Mutating a nanobody against a putative PIN family toxin

The target is a putative toxin-antitoxin system toxin component, PIN family, from unclassified Verrucomicrobiota.

Target sequence, possibly one domain of the protein: MKVVFDTNIVASACFWRGTPFDCLVAWAQGRCDAVVSPAILAEYHEILEELRLEYPNRKTVQWADALAGSALLVFPSERATGATTDFDDEMILECALAAEADYIITGDKKHLLPLIEYHGTRIITATVFLRLVAG

Starting nanobody, numbered sequentially along the chain: QVQLQESGGGLVQAGGSLRLSCTYSGQLFGVVAMGWFRQAPGKERETVATILTLVDSTQYADAVKGRFTISRDNAKDTVYLEMNSLKPEDTAVYYCASLRLGYSRYVAVNWGQGTQVTVSS

Folding the sequences together gives this model.
Amino acid sequence: MKVVFDTNIVASACFWRGTPFDCLVAWAQGRCDAVVSPAILAEYHEILEELRLEYPNRKTVQWADALAGSALLVFPSERATGATTDFDDEMILECALAAEADYIITGDKKHLLPLIEYHGTRIITATVFLRLVAG
Amino acid sequence: QVQLQESGGGLVQAGGSLRLSCTYSGQLFGVVAMGWFRQAPGKERETVATILTLVDSTQYADAVKGRFTISRDNAKDTVYLEMNSLKPEDTAVYYCASLRLGYSRYVAVNWGQGTQVTVSS
């Protein structure tokens, strides 16, 4: 199954041990195929840089570098303009469309989760994803 | 590229213990896990244990759970396999491998040359 991790999932997984972290462990264990685009990787690094300034003494795990080296890379050509009111969420939808992803994993209750799905890609929480790959 | 060298194999009586070592060199870019595999004569190579490169998360084959422990020492660039309560059916050539992801499964990037483990009854 192909999945796109929203930036809030990757960022949380880098800094804290919670359900987003467990999602990235499941990926690294081969339980799903993560998909990224150049735009998403750039956003991951930008947000992680901001969080490193906010939490300078926190030991982190380099999930974004692991995704850059081992995730499936796609190059979106179709725009998701107007699918959500948040421009940063448009790149997540564009990546999912280009990959024909099965899922988007997000904690965004305001913009992404209310869509439920986008062109055949289901939008789910980290908790729901962990149940799908547990067994 | 990662280069791998196993050591620590040998002959041991059933119920005994061995520790295998795998020293690696080179860059781990694209590598998400390290693993131990084994192949008995006339059988297919099988996974024994894996450990992620970024965190202390391990996985074991059912046949070895509770008896074998995989670990890493980052200061020595070494992956270990502690094998306890050894059985004759553990007799095999043991291989270390660096692993990347390929469509929801591990794919070996590099293999070591292997080290023989022989467990006598």

All structures and binding outcomes here are computational predictions, and none has been measured.

Candidate 1. The starting nanobody is the first baseline, and it receives Gly30Asp in CDR1 and Leu101Ser in CDR3. Its Gly30 grazes target Gly69 and Ser70, while Leu101 rests against target Trp27 and Ala28. Introduced together, the mutations are a large setback for predicted binding. No reliable complex emerges. A small polar serine probably covers tryptophan and alanine poorly, but the new aspartate could also be responsible.

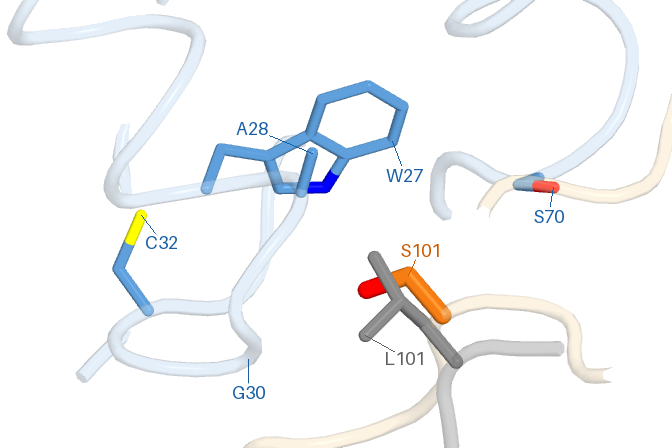
Leu101Ser near target Trp27 and Ala28, with the old side chain in gray, the new one in orange and target residues in blue. Only one of the repeated predictions is pictured each time, with dashes for its possible hydrogen bonds; some don't hold up in repeat predictions, and the text doesn't count them.

Candidate 2. Tyr106Ile changes a CDR3 tyrosine that lies against target Ala28 and Gln29 and hydrogen bonds to the Ala28 backbone. Against the target, this variant shows a large loss in predicted affinity. Its placement is uncertain. Isoleucine is hydrophobic but has neither a ring nor a hydroxyl, suggesting that nonpolar bulk alone is insufficient here.

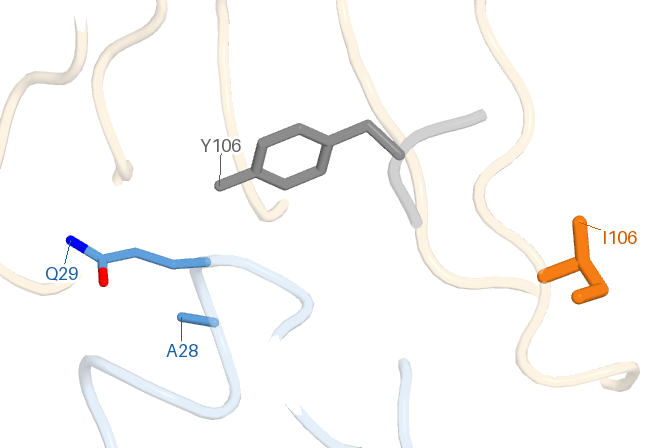
Tyr106Ile, overlaid on the baseline pose, with target Ala28 and Gln29.

Candidate 3. Arg100Phe replaces a CDR3 arginine that only brushes target Ser70. Compared with the baseline, predicted affinity is much lower. The model cannot settle on a binding mode, which losing so faint a contact does not explain. The arginine may help shape its own loop.

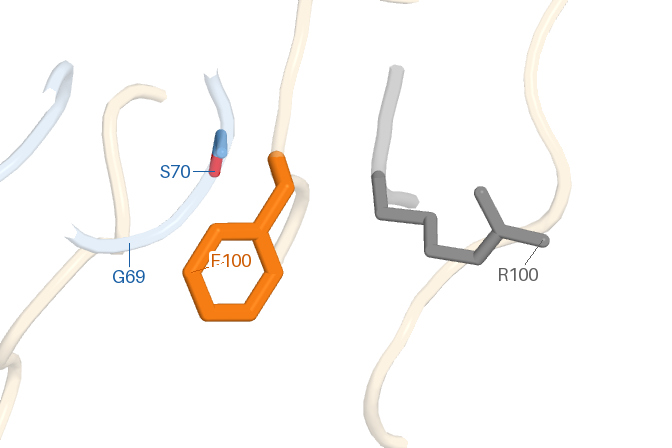
Arg100Phe with target Gly69 and Ser70.

Candidate 4. Arg105Gly removes another CDR3 arginine, this one in marginal contact with target Gly30. In this binder, the mutation is a neutral change for predicted binding. The glycine makes no lasting contact, and neighboring Ser104 loses its hydrogen bonds to target Asp33. Neither the arginine nor those bonds appear essential. With no gain, the baseline stays.

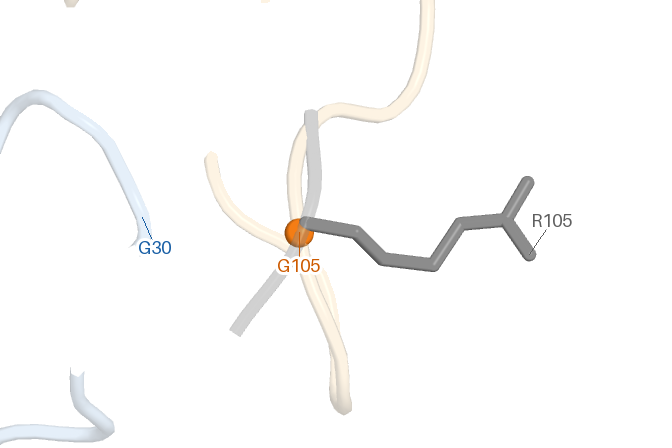
Arg105Gly with target Gly30.

Candidate 5. Ser104Leu and Tyr106Glu both alter CDR3. Ser104 hydrogen bonds to target Asp33 through both backbone and side chain, and Tyr106 engages target Ala28 and Gln29. The variant shows a steep loss in computed affinity. It has no dependable docked structure. Losing the tyrosine could be enough, as candidate 2 suggests, so the effect of leucine remains unknown.

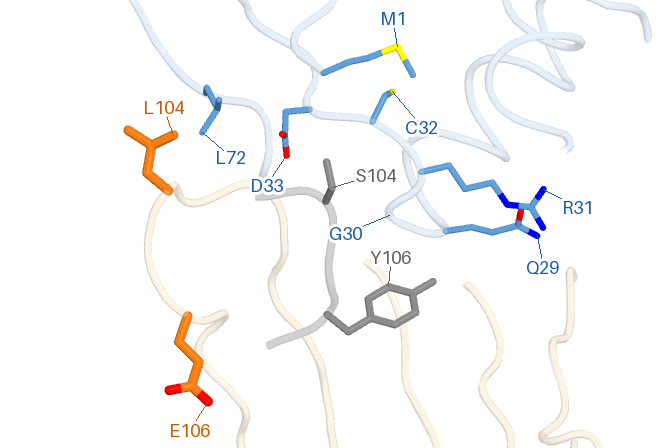
Ser104Leu and Tyr106Glu, overlaid on the baseline pose, with target Gln29, Gly30 and Asp33.

Candidate 6. Leu52Met changes a CDR2 leucine nestled against Ala28 and Gln29 on a target helix. Predicted affinity is far lower than the baseline's. No convincing complex forms in the model. Both side chains are nonpolar, so the likely issue is shape: branched leucine may fit where the longer, more flexible methionine does not.

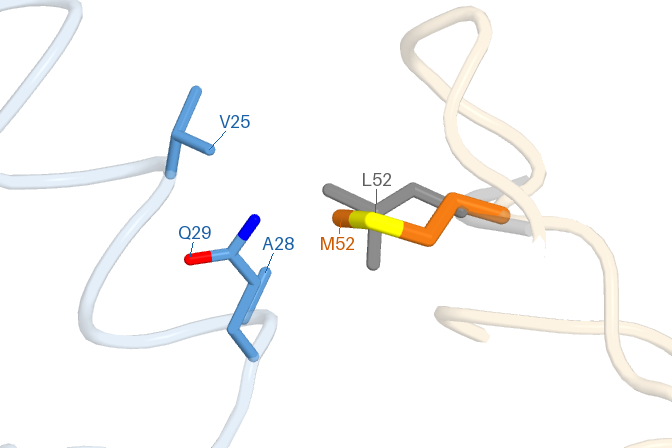
Leu52Met with target Val25, Ala28 and Gln29.

Candidate 7. Ser104Gly removes the CDR3 hydroxyl that bonds to target Asp33. The mutation is neutral for predicted binding. Glycine keeps the backbone hydrogen bond to Asp33, while binder Leu52 loses contact with target Gln29. The hydroxyl seems dispensable, and the baseline is unchanged.

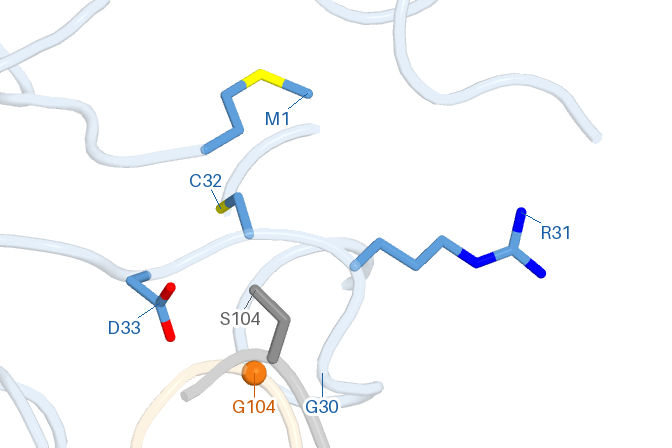
Ser104Gly with target Cys32 and Asp33.

Candidate 8. Leu54His and Val55Leu alter adjacent CDR2 residues. Leu54 contacts target Val61 and Trp63, and Val55 contacts target Phe21 and Val61. The variant shows a large loss in modelled affinity. Its binding position is unresolved. Histidine may be too polar for this hydrophobic patch, or leucine too large for the valine's space, and the pair cannot distinguish these explanations.

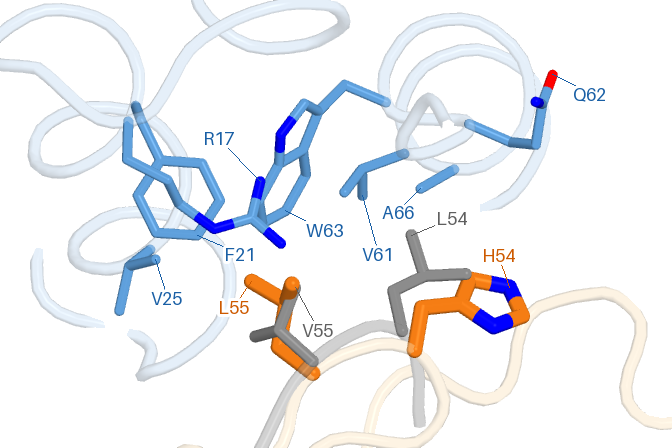
Leu54His and Val55Leu, overlaid on the baseline pose, with target Phe21, Val61 and Trp63.

Candidate 9. Phe29Met replaces a CDR1 ring that lies against target Gly69. Relative to the baseline, predicted affinity is higher. Methionine makes no persistent target contact, binder Ser57 loses its hydrogen bond to target Gln29, and binder Tyr106 no longer presses against target Ala28. These contacts do not explain the gain. Phe29Met is carried into the new baseline.

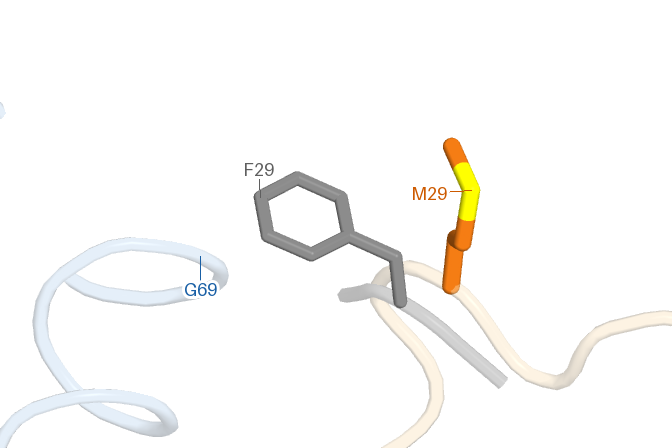
Phe29Met with target Gly69.

Candidate 10. Ser57Asn in CDR2 is paired with Arg105Tyr in CDR3. Ser57 now only skims target Val25 and Gln29, and Arg105 skims target Gly30. Together they are a major setback for predicted binding. The complex cannot be modelled reliably. Since Arg105 was dispensable earlier, a poor fit of either incoming side chain is more plausible than loss of the arginine.

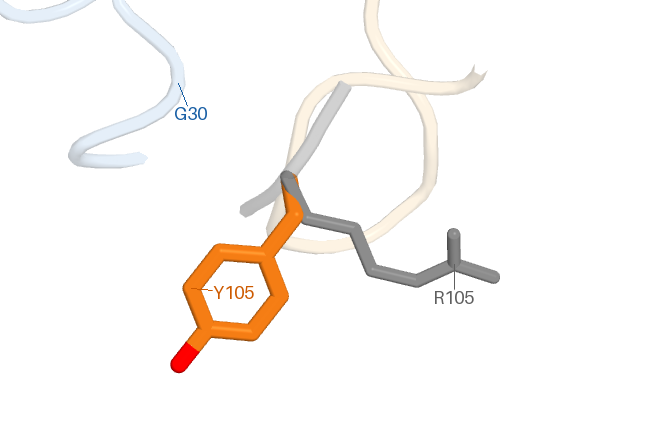
Arg105Tyr, overlaid on the baseline pose, with target Gly30.

Candidate 11. Gly30Met in CDR1 accompanies Tyr106Asp in CDR3. The glycine lightly touches target Gly69 and Ser70, while the tyrosine bonds to the target Ala28 backbone and leans on Gln29. This variant shows a large loss in expected affinity. No trustworthy arrangement is found. A short, charged aspartate is unlikely to replace the tyrosine's reach and surface, though the methionine may contribute too.

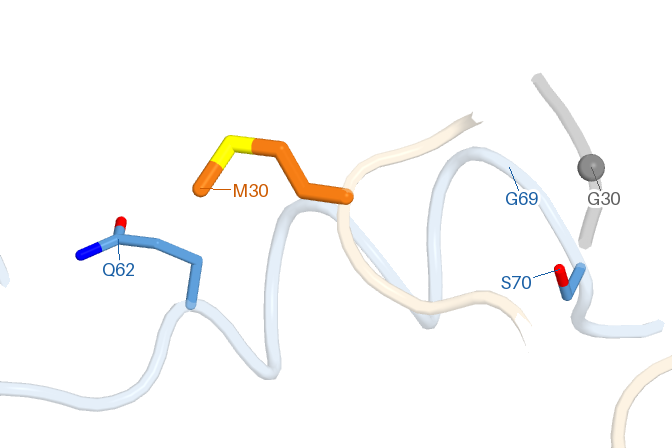
Gly30Met, overlaid on the baseline pose, with target Gln62, Gly69 and Ser70.

Candidate 12. Gly102Pro and Ser104Ala change CDR3 near target Asp33, which Gly102 grazes and Ser104 hydrogen bonds to. Predicted affinity is lower than the baseline's. Proline brushes target Asp33 and Ser70, while alanine sits against Cys32 and Asp33 and keeps the backbone bond. Elsewhere, binder Gly30 and Ser57 gain hydrogen bonds to target Ser70 and Gln29 respectively, binder Leu101 reaches target Gly30, and binder Leu52 leaves Gln29. Added contacts evidently need not help. Because the serine hydroxyl was dispensable, proline's constraint on the loop is a plausible but unisolated cause.

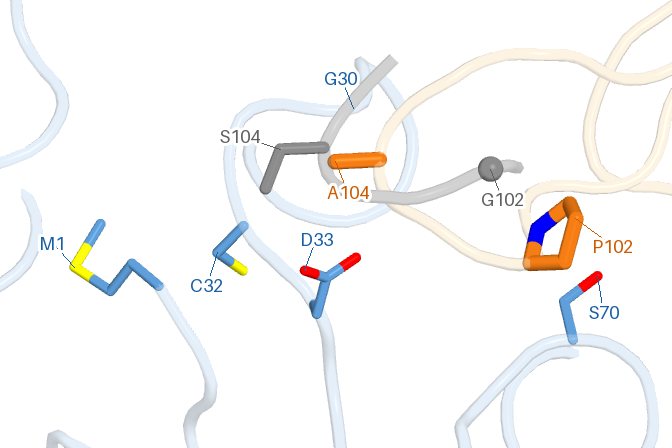
Gly102Pro and Ser104Ala with target Cys32, Asp33 and Ser70.

Candidate 13. Val32Ile enlarges a CDR1 side chain that only just reaches target Ala28 and Ser70. Introduced into this binder, it improves predicted binding. Isoleucine settles against target Ala28, and binder Tyr106 regains close contact with the same alanine. The extra carbon probably fills a small gap while preserving valine's branching. Val32Ile joins Phe29Met in the baseline.

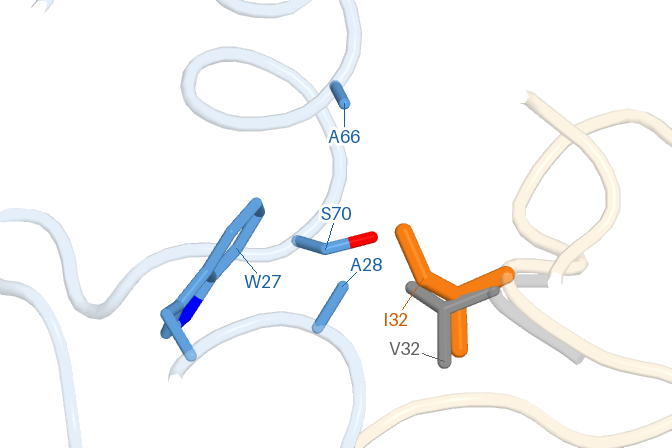
Val32Ile with target Trp27, Ala28 and Ser70.

Candidate 14. Tyr106Arg replaces the CDR3 ring that covers target Ala28 and Gln29 and bonds to the Ala28 backbone. The variant shows a large loss in predicted affinity. Its docking is uncertain. Arginine is long and can donate hydrogen bonds, so the site seems to want something more specific, probably a hydroxyl held on a flat, rigid ring.

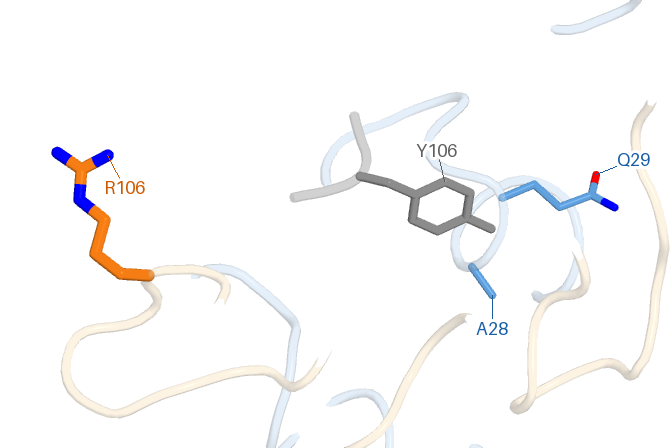
Tyr106Arg, overlaid on the baseline pose, with target Ala28 and Gln29.

Candidate 15. Leu54Phe puts an aromatic ring where the CDR2 leucine meets target Val61 and Trp63. Predicted affinity is similar to the baseline's. Phenylalanine keeps those contacts and reaches target Ala66, while binder Leu52 loses contact with target Gln29. The patch appears to accept a larger hydrophobic residue without rewarding it, and the baseline keeps its leucine.

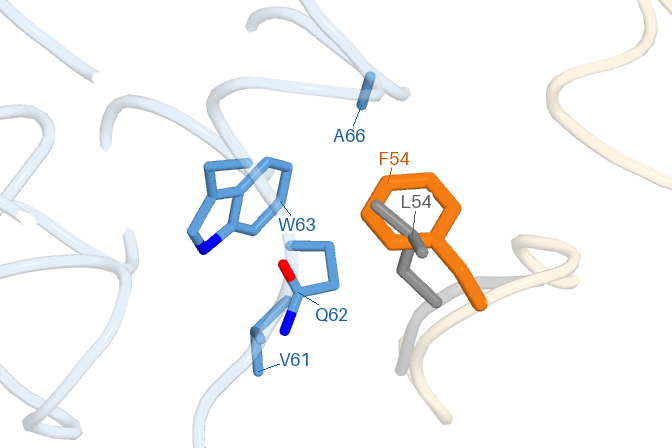
Leu54Phe with target Val61, Trp63 and Ala66.

Candidate 16. Leu54Phe is combined with Ser57Val, also in CDR2. Leu54 contacts target Val61 and Trp63, while Ser57 has little contact with target Val25 and Gln29. The pair is an improvement for predicted binding. Phenylalanine again spans target Val61, Trp63 and Ala66, and binder Leu52 again leaves Gln29, but valine now fits against target Phe21 and Val25. Since Leu54Phe alone was neutral, the gain likely comes from valine covering this nonpolar surface, although valine is untested without the phenylalanine. Both mutations enter the baseline.

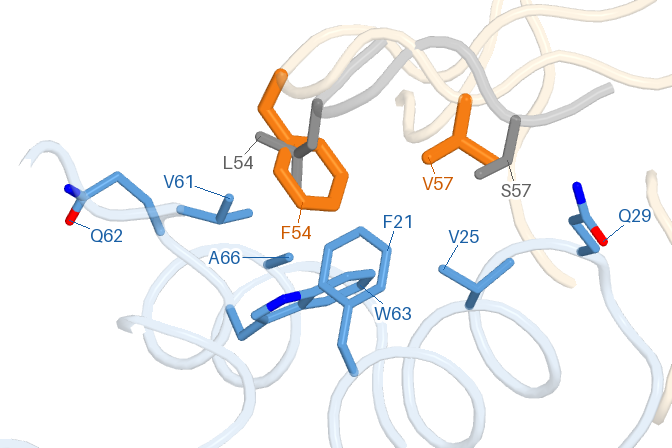
Leu54Phe and Ser57Val with target Phe21, Val25, Val61, Trp63 and Ala66.

Candidate 17. Ser104Asp replaces the CDR3 serine whose backbone and hydroxyl bond to target Asp33. The variant shows a loss in computed affinity. The backbone bond survives, but the new carboxylate sits near that of Asp33, and binder Tyr103 loses contact with target Leu72. Glycine was tolerated here, so repulsion between negative charges is a likelier cause than the missing hydroxyl. The mutation is dropped.

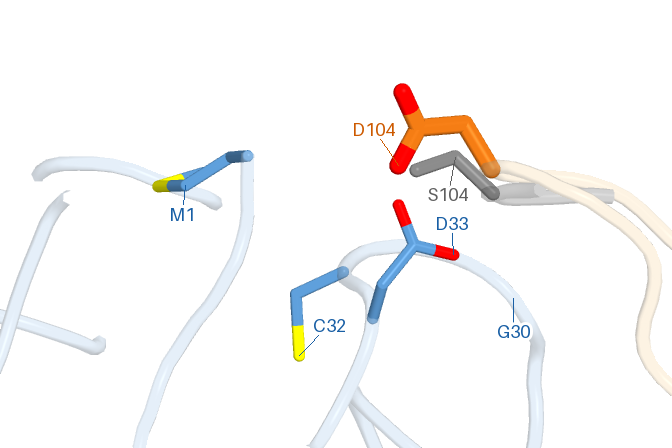
Ser104Asp with target Cys32 and Asp33.

The best design is candidate 16, carrying Phe29Met, Val32Ile, Leu54Phe and Ser57Val. Its interface is modelled with confidence, and it is predicted to bind far better than the starting nanobody.

Final sequence: QVQLQESGGGLVQAGGSLRLSCTYSGQLMGVIAMGWFRQAPGKERETVATILTFVDVTQYADAVKGRFTISRDNAKDTVYLEMNSLKPEDTAVYYCASLRLGYSRYVAVNWGQGTQVTVSS

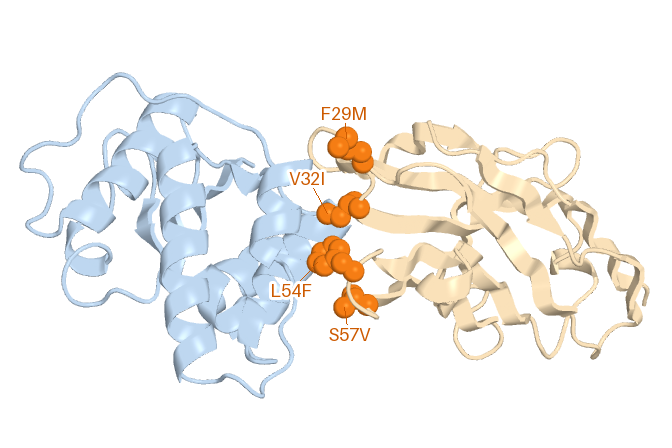
The final complex, with the target in pale blue, the binder in pale orange and side chains that differ from the start as orange spheres.

Against this target, the predictions favor closely fitted nonpolar side chains around the helix bearing Trp27, Ala28 and Gln29. Binder Ile32 and Leu101 cover Trp27 and Ala28, Leu52 meets Ala28, and Tyr106 lies over Ala28 and Gln29 while bonding to the Ala28 backbone. On the hydrophobic surface formed by target Phe21, Val25, Val61, Trp63 and Ala66, they favor leucine or phenylalanine at binder position 54 and valine at 57, alongside the original Val55.

Near target Asp33, binder position 104 suits a small, uncharged serine or glycine, with Tyr103 resting on target Leu72. Methionine is preferred to phenylalanine at binder position 29, for reasons the contacts do not reveal. The predictions argue against replacing Tyr106, using methionine at 52 or phenylalanine at 100, and placing a negative charge beside target Asp33.